Engineer: The target is an anti-sigma factor antagonist from Desulfovibrionaceae: MGAGWKMESSIDKALIKIIGEVDFTGTPELREEMHDFVKNTAGEVQVDLSELDYLDSSGLASLIELRRILSKEGRSVRIIAVTEQVDRLLNLTQVKSLFGVT

The starting nanobody, numbered sequentially along its chain, is: QVQLQESGGGLVQPGGSLRLSCAASGFTVRRSPMSWVRQAPGEGREWVSDITHNRGDTYYADSVKGRFTIARDNVKNTLYLLMDSLKSDDTAVYYCARYEVDVEDGTVNEYWGQGTQVTVSS

Modelled complex:
């Protein structure tokens, strides 16, 4: 069993889609893949989490870090879709507004 | 410093009731989103219920809806889980949890208590 997740991406849309389950064991590689991808994009980065069945605090921290890095370049990050579990984590941590989630 | 301590668990027959408590220090429960989570032997953690920081809107896992109630006592700075109509599937260690985010650092802190055992057996 390799990593419990994968990332799909589109440069034209500045879109990242994360699929599967992300915890502290998978977060370092995910973080690197996201950082490498966004260097090749412009404008707002869109993140699709509609097939991310599990996200823990380490995975959330990596998304917050991505937002912070892009903010220094005048760019933003928007989460465009979530699963029920991810929605609950965003509520409990009170970070929905940081990612444009209503 | 943030601390959480669960209590109120025990052995109960199916159909019985329990009230779990989560005593909090280092923050006020009044405006803090908080959660109850449980873990049965040999299984991962399962979400049970949330209460939000705004008007205290409450949310429940489908497996417990209509049977469990989450509530705050702001005077005692305590979170409760009132459990009715208990089933054997409710047997687990129950934890209360709080999350804290430092947006500038990009850190997400999780705070959990030690848990309280609930056992439902006939």
């Amino acid at each position: 069993m390799g990593a419990g997740w994968k990332m799909e991406s589109s440069i034209d849309k500045a879109l990242i889609k994360i699929i599967g389950e992300v915890d502290f064991t998978g977060t370092p590689e995910l973080r690197e893949e996201m950082h490498d991808f966004v260097k090749n994009t412009a404008g707002e980065v869109q993140v699709d989490l509609s097939e991310l069945d599990y996200l823990d605090s380490s995975g959330l921290a990596s998304l917050i870090e991505l937002r912070r890095i892009l903010s220094k370049e005048g760019r933003s990050v928007r989460i465009i879709a979530v699963t029920e579990q991810v929605d609950r984590l965003l509520n409990l941590t009170q970070v929905k507004s940081l990612f444009g989630v209503t | 410093q943030v601390q959480l301590q669960e209590s109120g668990g025990g052995l109960v027959q199916p159909g019985g009731s329990l009230r779990l408590s989560c005593a909090a220090s280092g923050f006020t429960v009044r405006r803090s989103p908080m959660s109850w989570v449980r873990q049965a032997p040999g299984e991962g953690r399962e979400w049970v219920s949330d209460i939000t920081h705004n008007r205290g809107d409450t949310y429940y896992a489908d497996s417990v809806k209509g049977r469990f109630t989450i509530a705050r006592d702001n005077v005692k700075n305590t979170l409760y889980l009132l459990m009715d109509s208990l089933k054997s599937d409710d047997t687990a260690v129950y934890y209360c949890a709080r999350y804290e985010v430092d947006v500038e650092d990009g850190t997400v802190n999780e705070y959990w208590g030690q848990g309280t055992q609930v056992t439902v057996s006939s």

Analyst: All structures and binding effects discussed here are predictions, and none is measured.

Engineer: The first mutant is N54G, in the binder's CDR2, where Asn54 has no lasting contact with the target. What happens?

Analyst: The predicted stability of the complex is about unchanged, so the starting design stays as the baseline. Gly54 makes no steady contact either, which probably explains the indifference.

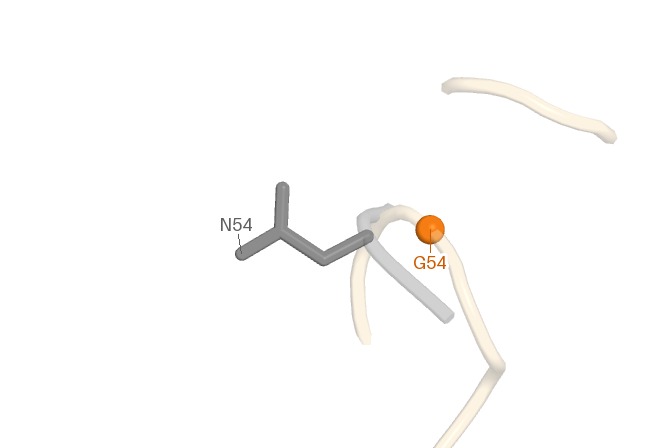
Close-up of N54G, with the old side chain gray and the new orange; target residues, blue in these views, are too distant to appear. Only one of the repeated predictions is pictured each time, with dashes for its possible hydrogen bonds; the text goes by what most predictions agree on, which may be fewer bonds.

Engineer: What about V101I/E104D in CDR3? Val101 rests against the target's Thr93 and Val95, while Glu104 grazes its Arg68.

Analyst: The pair is predicted to destabilize the complex severely. The mutant cannot be placed reliably on the target, so contacts offer no explanation, and neither change can be blamed alone.

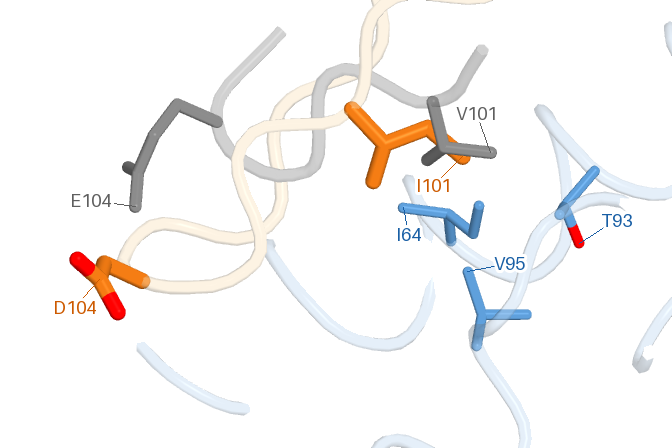
V101I/E104D beside target Ile64, Thr93 and Val95.

Engineer: Binder Glu110, also in CDR3, touches target Ser57 and hydrogen-bonds to it. How does E110Y fare?

Analyst: A large destabilization is predicted, with no dependable binding geometry. A bulky aromatic ring may be unable to reproduce the carboxylate's fit against the serine.

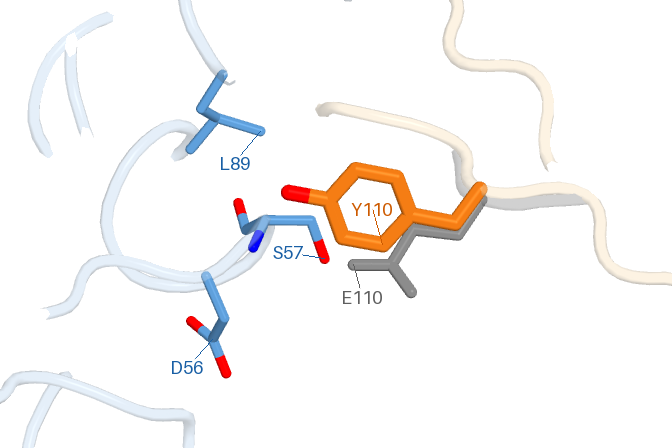
E110Y laid onto the earlier design's pose, with target Asp56, Ser57 and Leu89.

Engineer: V108M changes a CDR3 valine that lies against Ser57, Leu60 and Ala61 on a target helix. What follows?

Analyst: It is predicted to destabilize the complex. The new contacts are uncertain, but a compact valine may suit this helix face better than a long, flexible methionine.

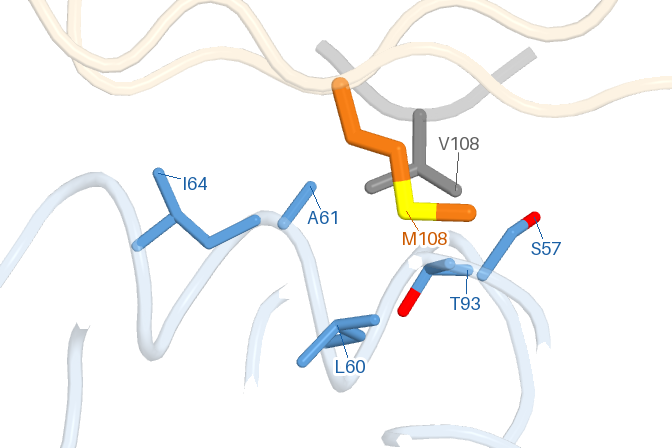
V108M with target Ser57, Leu60, Ala61, Ile64 and Thr93.

Engineer: And Y99F/E110R? In CDR3, Tyr99 contacts target Leu92 and Thr93, and Glu110 bonds to target Ser57.

Analyst: Together they are predicted to destabilize the complex greatly, leaving no trustworthy pose. Losing the tyrosine hydroxyl, reversing the charge at 110, or both could be responsible.

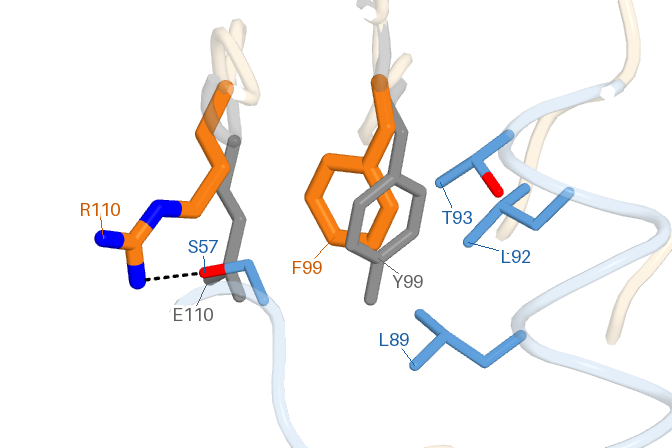
Y99F/E110R near target Ser57, Leu89, Leu92 and Thr93.

Engineer: In the binder's CDR1, Ser35 touches target Leu92. What does S35M do?

Analyst: This change is predicted to stabilize the complex, and it enters the baseline. Met35 meets the same leucine, and its longer, nonpolar side chain probably covers that hydrophobic surface better than a small, polar serine.

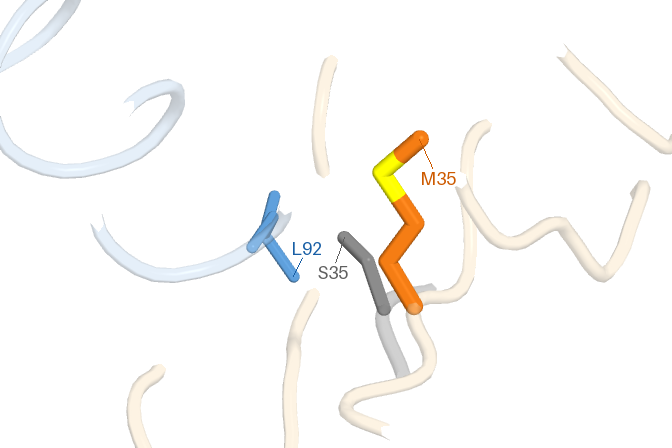
S35M next to target Leu92.

Engineer: Next is D105E/G106A in CDR3. Asp105 only brushes target Arg68, and Gly106 makes faint contact with target Ala61, Ile64 and Arg68.

Analyst: The prediction is a more stable complex, so both changes join S35M in the baseline. Glu105 still hardly reaches Arg68, whereas Ala106 settles against target Ile64 and Glu65. The added methyl is a plausible source of the gain, though neither change is assessed alone.

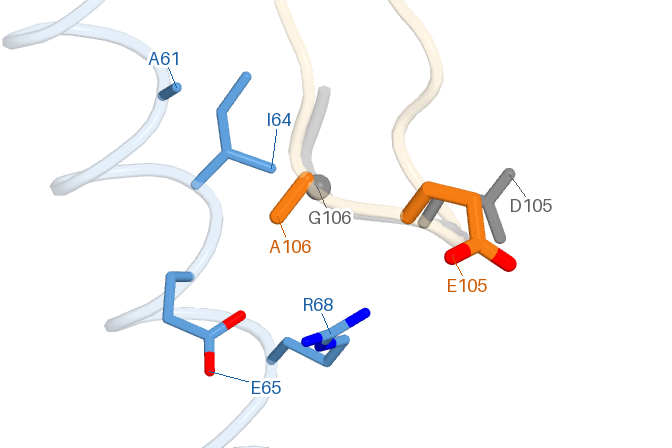
D105E/G106A with target Ala61, Ile64, Glu65 and Arg68.

Engineer: With binder Ala106 now against target Ile64 and Glu65, what comes of A106D?

Analyst: It is predicted to destabilize the complex sharply. Asp106 contacts target Glu65 and Arg68 and forms a salt bridge with the arginine, but its negative charge sits close to the glutamate's. Binder Glu104 also loses its backbone hydrogen bond to Arg68. These costs apparently outweigh the new bridge.

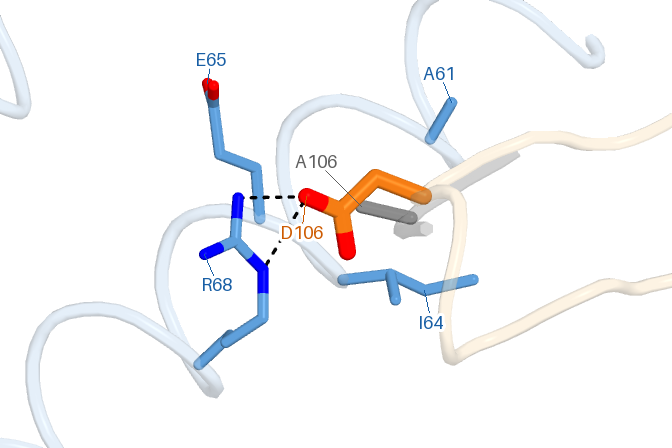
A106D among target Ala61, Ile64, Glu65 and Arg68.

Engineer: What about E104Q, at the binder residue making that backbone bond to target Arg68?

Analyst: Predicted stability stays much the same, and the baseline keeps Glu104. Gln104 retains the bond, as makes sense for a backbone interaction that needs no side-chain charge.

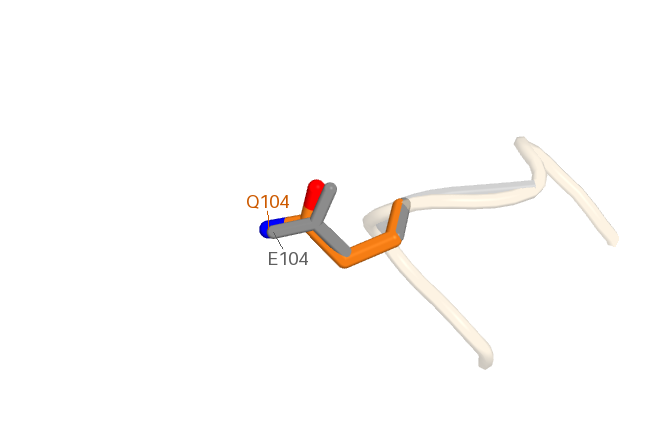
E104Q, with no target residue near enough to be drawn.

Engineer: R31N/A106Q alters CDR1's Arg31, which skims target Gln94, along with the alanine against target Ile64 and Glu65. What is the result?

Analyst: Strong destabilization is predicted, and the binder's placement becomes uncertain. Glutamine may be too large for position 106, but a contribution from R31N cannot be excluded.

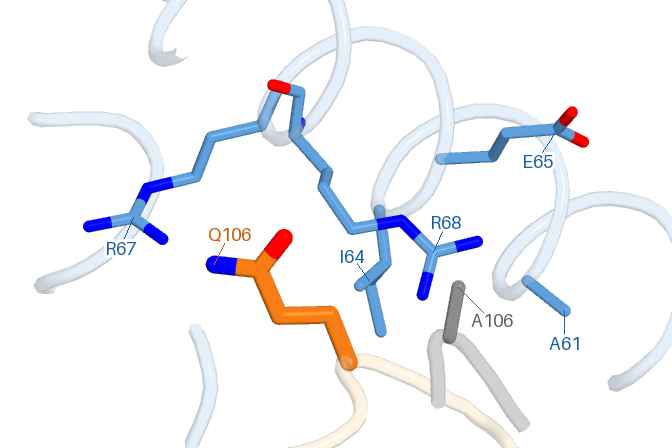
A106Q with target Ala61, Ile64, Glu65, Arg67 and Arg68.

Engineer: How about V101I/V103T? These CDR3 valines contact the target, the first at Thr93 and Val95, the second at Leu98.

Analyst: This mutant is predicted to destabilize the complex heavily, and no reliable pose emerges. Isoleucine may crowd its site, or threonine's hydroxyl may suit the leucine poorly. Both mutants containing V101I fare badly, though neither isolates it.

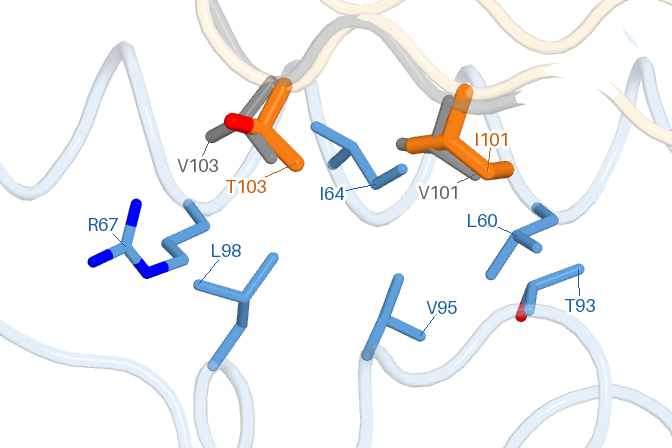
V101I/V103T near target Leu60, Ile64, Thr93, Val95 and Leu98.

Engineer: Consider P33Y/H53A. Pro33 in CDR1 lies against target Leu92 and Gln94, and in the baseline His53 of CDR2 touches and hydrogen-bonds to that glutamine.

Analyst: The complex is predicted to be far less stable, with its arrangement unresolved. A large ring replaces a compact proline just as a hydrogen-bonding side chain disappears, and this mutant cannot separate the two effects.

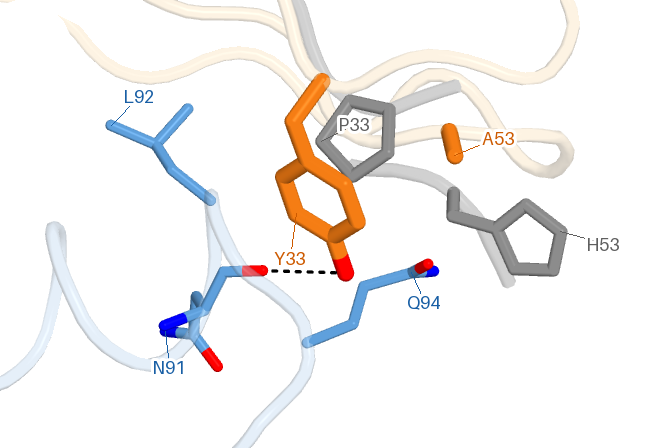
P33Y/H53A beside target Asn91, Leu92 and Gln94.

Engineer: In the baseline, binder Tyr99 reaches target Ser57, Leu89, Leu92 and Thr93. What does Y99M give?

Analyst: It is predicted to destabilize the complex. Met99 keeps Leu89 and Thr93 but loses Ser57 and Leu92, suggesting that tyrosine spans the two target helices in a way that a slender chain cannot.

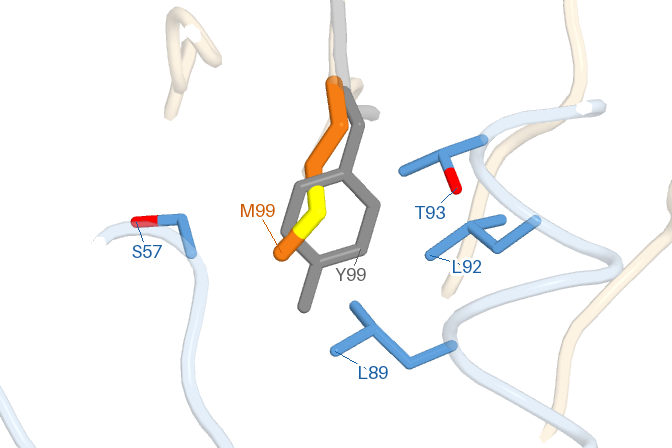
Y99M with target Ser57, Leu89, Leu92 and Thr93.

Engineer: And V101H, at the binder valine against target Thr93 and Val95?

Analyst: Destabilization is predicted here too. His101 hydrogen-bonds to the backbone of target Thr93 and contacts Gln94 and Val95. The bond probably fails to repay the cost of placing a larger, polar ring where a small hydrophobic group fits.

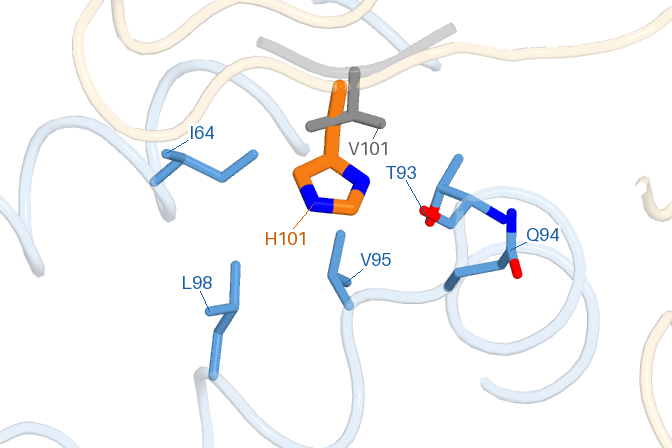
V101H among target Ile64, Thr93, Gln94, Val95 and Leu98.

Engineer: D50V/H53Y changes CDR2. In the baseline, Asp50 forms a salt bridge with target Arg88 and touches Leu92, while His53 bonds to target Gln94. How does it do?

Analyst: The pair is predicted to destabilize the complex by a wide margin. Val50 still meets Leu92 but cannot form the bridge, and Tyr53 stays against Gln94, now with a backbone hydrogen bond. The lost charge pairing is a plausible cause, although the tyrosine may contribute.

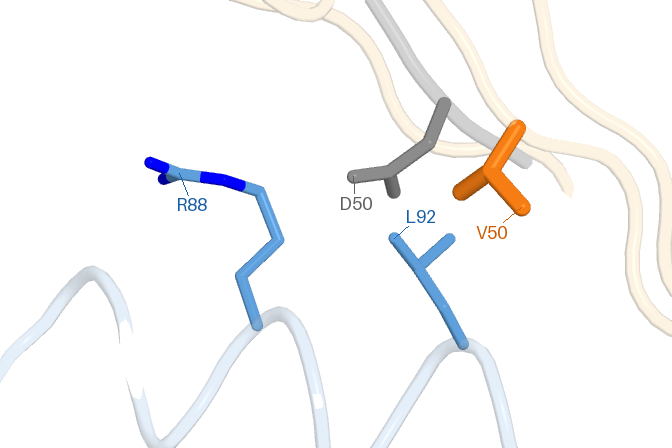
D50V beside target Arg88 and Leu92.

Engineer: Back in CDR3, Val103 leans on target Leu98. What about V103L?

Analyst: Leucine is predicted to stabilize the complex, and it is carried into the baseline. Its partner is still Leu98, so the extra reach likely makes an existing hydrophobic contact snugger.

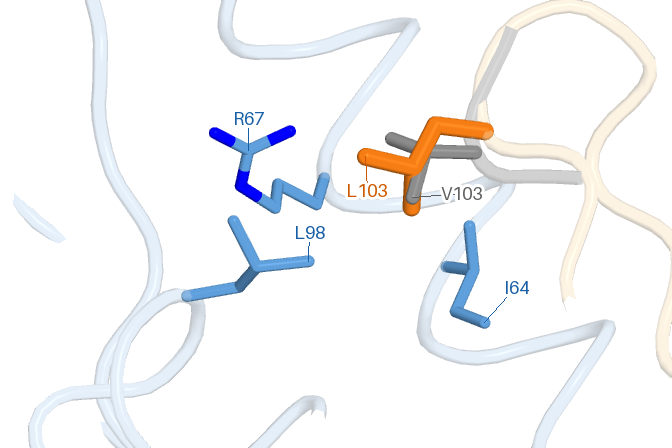
V103L with target Ile64, Arg67 and Leu98.

Engineer: What does H53A do alone, given that binder His53 touches and hydrogen-bonds to target Gln94?

Analyst: It is predicted to leave stability essentially unchanged, and the baseline retains histidine. Ala53 loses the bond and scarcely reaches Gln94, so that interaction seems to add little. This points toward P33Y as the trouble in P33Y/H53A, although the baseline differs.

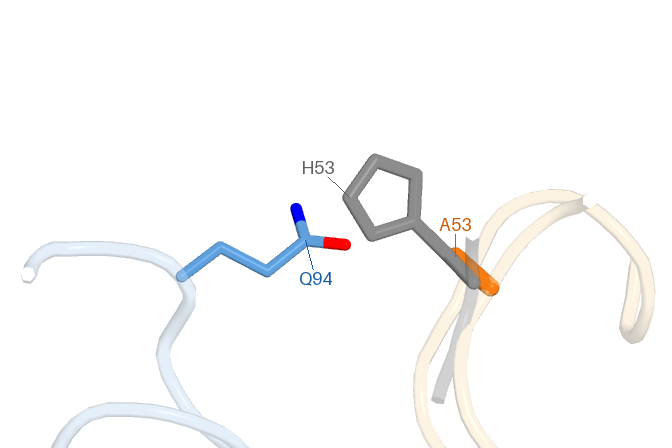
H53A next to target Gln94.

Engineer: Binder Leu103 now sits against target Leu98. What happens with L103W?

Analyst: A major destabilization is predicted. Trp103 touches both Val95 and Leu98 on the target, but binder Val101 loses its own contact with Val95. The bulky indole seems to intrude on its neighbor's packing.

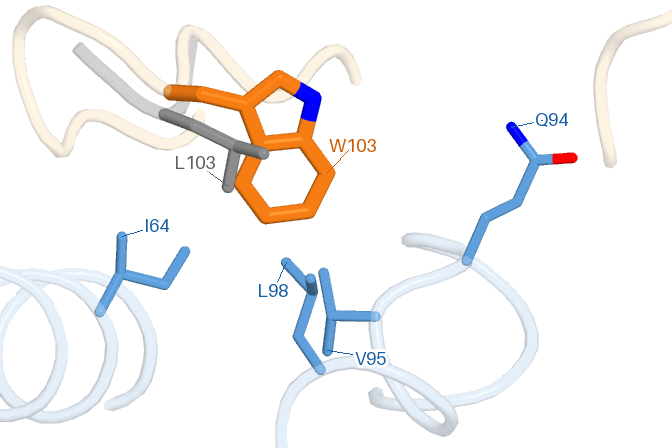
L103W near target Ile64, Gln94, Val95 and Leu98.

Engineer: And Y99F/A106V? Binder Tyr99 contacts target Ser57, Leu89, Leu92 and Thr93, and binder Ala106 contacts target Ile64 and Glu65.

Analyst: These changes are predicted to destabilize the complex strongly. Phe99 keeps only Leu89 and Thr93, while Val106 adds target Arg68 to its contacts. Elsewhere, binder Trp47 gains contact with target Glu84, and binder Glu110 bonds to the backbone of target Ser57 but approaches the like-charged Asp56. The interface appears to shift, and either change could be the cause.

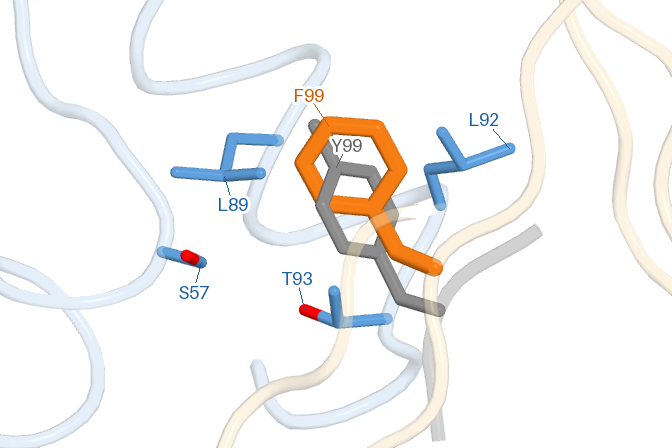
Y99F with target Ser57, Leu89, Leu92 and Thr93.

Engineer: Which design comes out best overall?

Analyst: The one carrying S35M/V103L/D105E/G106A, which is predicted to form a far more stable complex than the starting nanobody. Its sequence is: QVQLQESGGGLVQPGGSLRLSCAASGFTVRRSPMMWVRQAPGEGREWVSDITHNRGDTYYADSVKGRFTIARDNVKNTLYLLMDSLKSDDTAVYYCARYEVDLEEATVNEYWGQGTQVTVSS

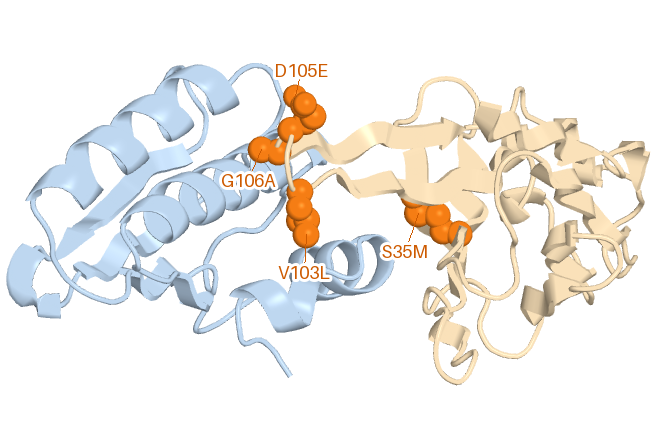
The whole final complex, with the target pale blue, the binder pale orange and the S35M/V103L/D105E/G106A side chains as orange spheres.

Engineer: So what does this target want from a binder?

Analyst: The predictions favor closely sized nonpolar side chains against its helices, mostly supplied by CDR3. Binder Tyr99 spans target Ser57, Leu89, Leu92 and Thr93. The binder's Val101, Leu103 and Val108 meet the target's Val95, Leu98 and Leu60 regions respectively, and a small alanine at 106, introduced together with Glu105, fits against target Ile64 and Glu65. Outside CDR3, binder Pro33, Met35 and Asp50 surround target Leu92, while framework Trp47 lies against target Arg88.

Among the binder's polar residues, the predictions favor keeping Glu110 for its bond to target Ser57, and probably Asp50, although its salt bridge is not evident in the final model. Positions 53, 54 and 104 tolerate alanine, glycine and glutamine respectively.

They disfavor extra bulk such as tryptophan at 103, methionine at 108 or tyrosine at 110, as well as histidine at 101, methionine at 99 and a negative charge at 106 beside target Glu65. A new hydrogen bond or salt bridge does not appear to compensate for a side chain that fits its surroundings poorly.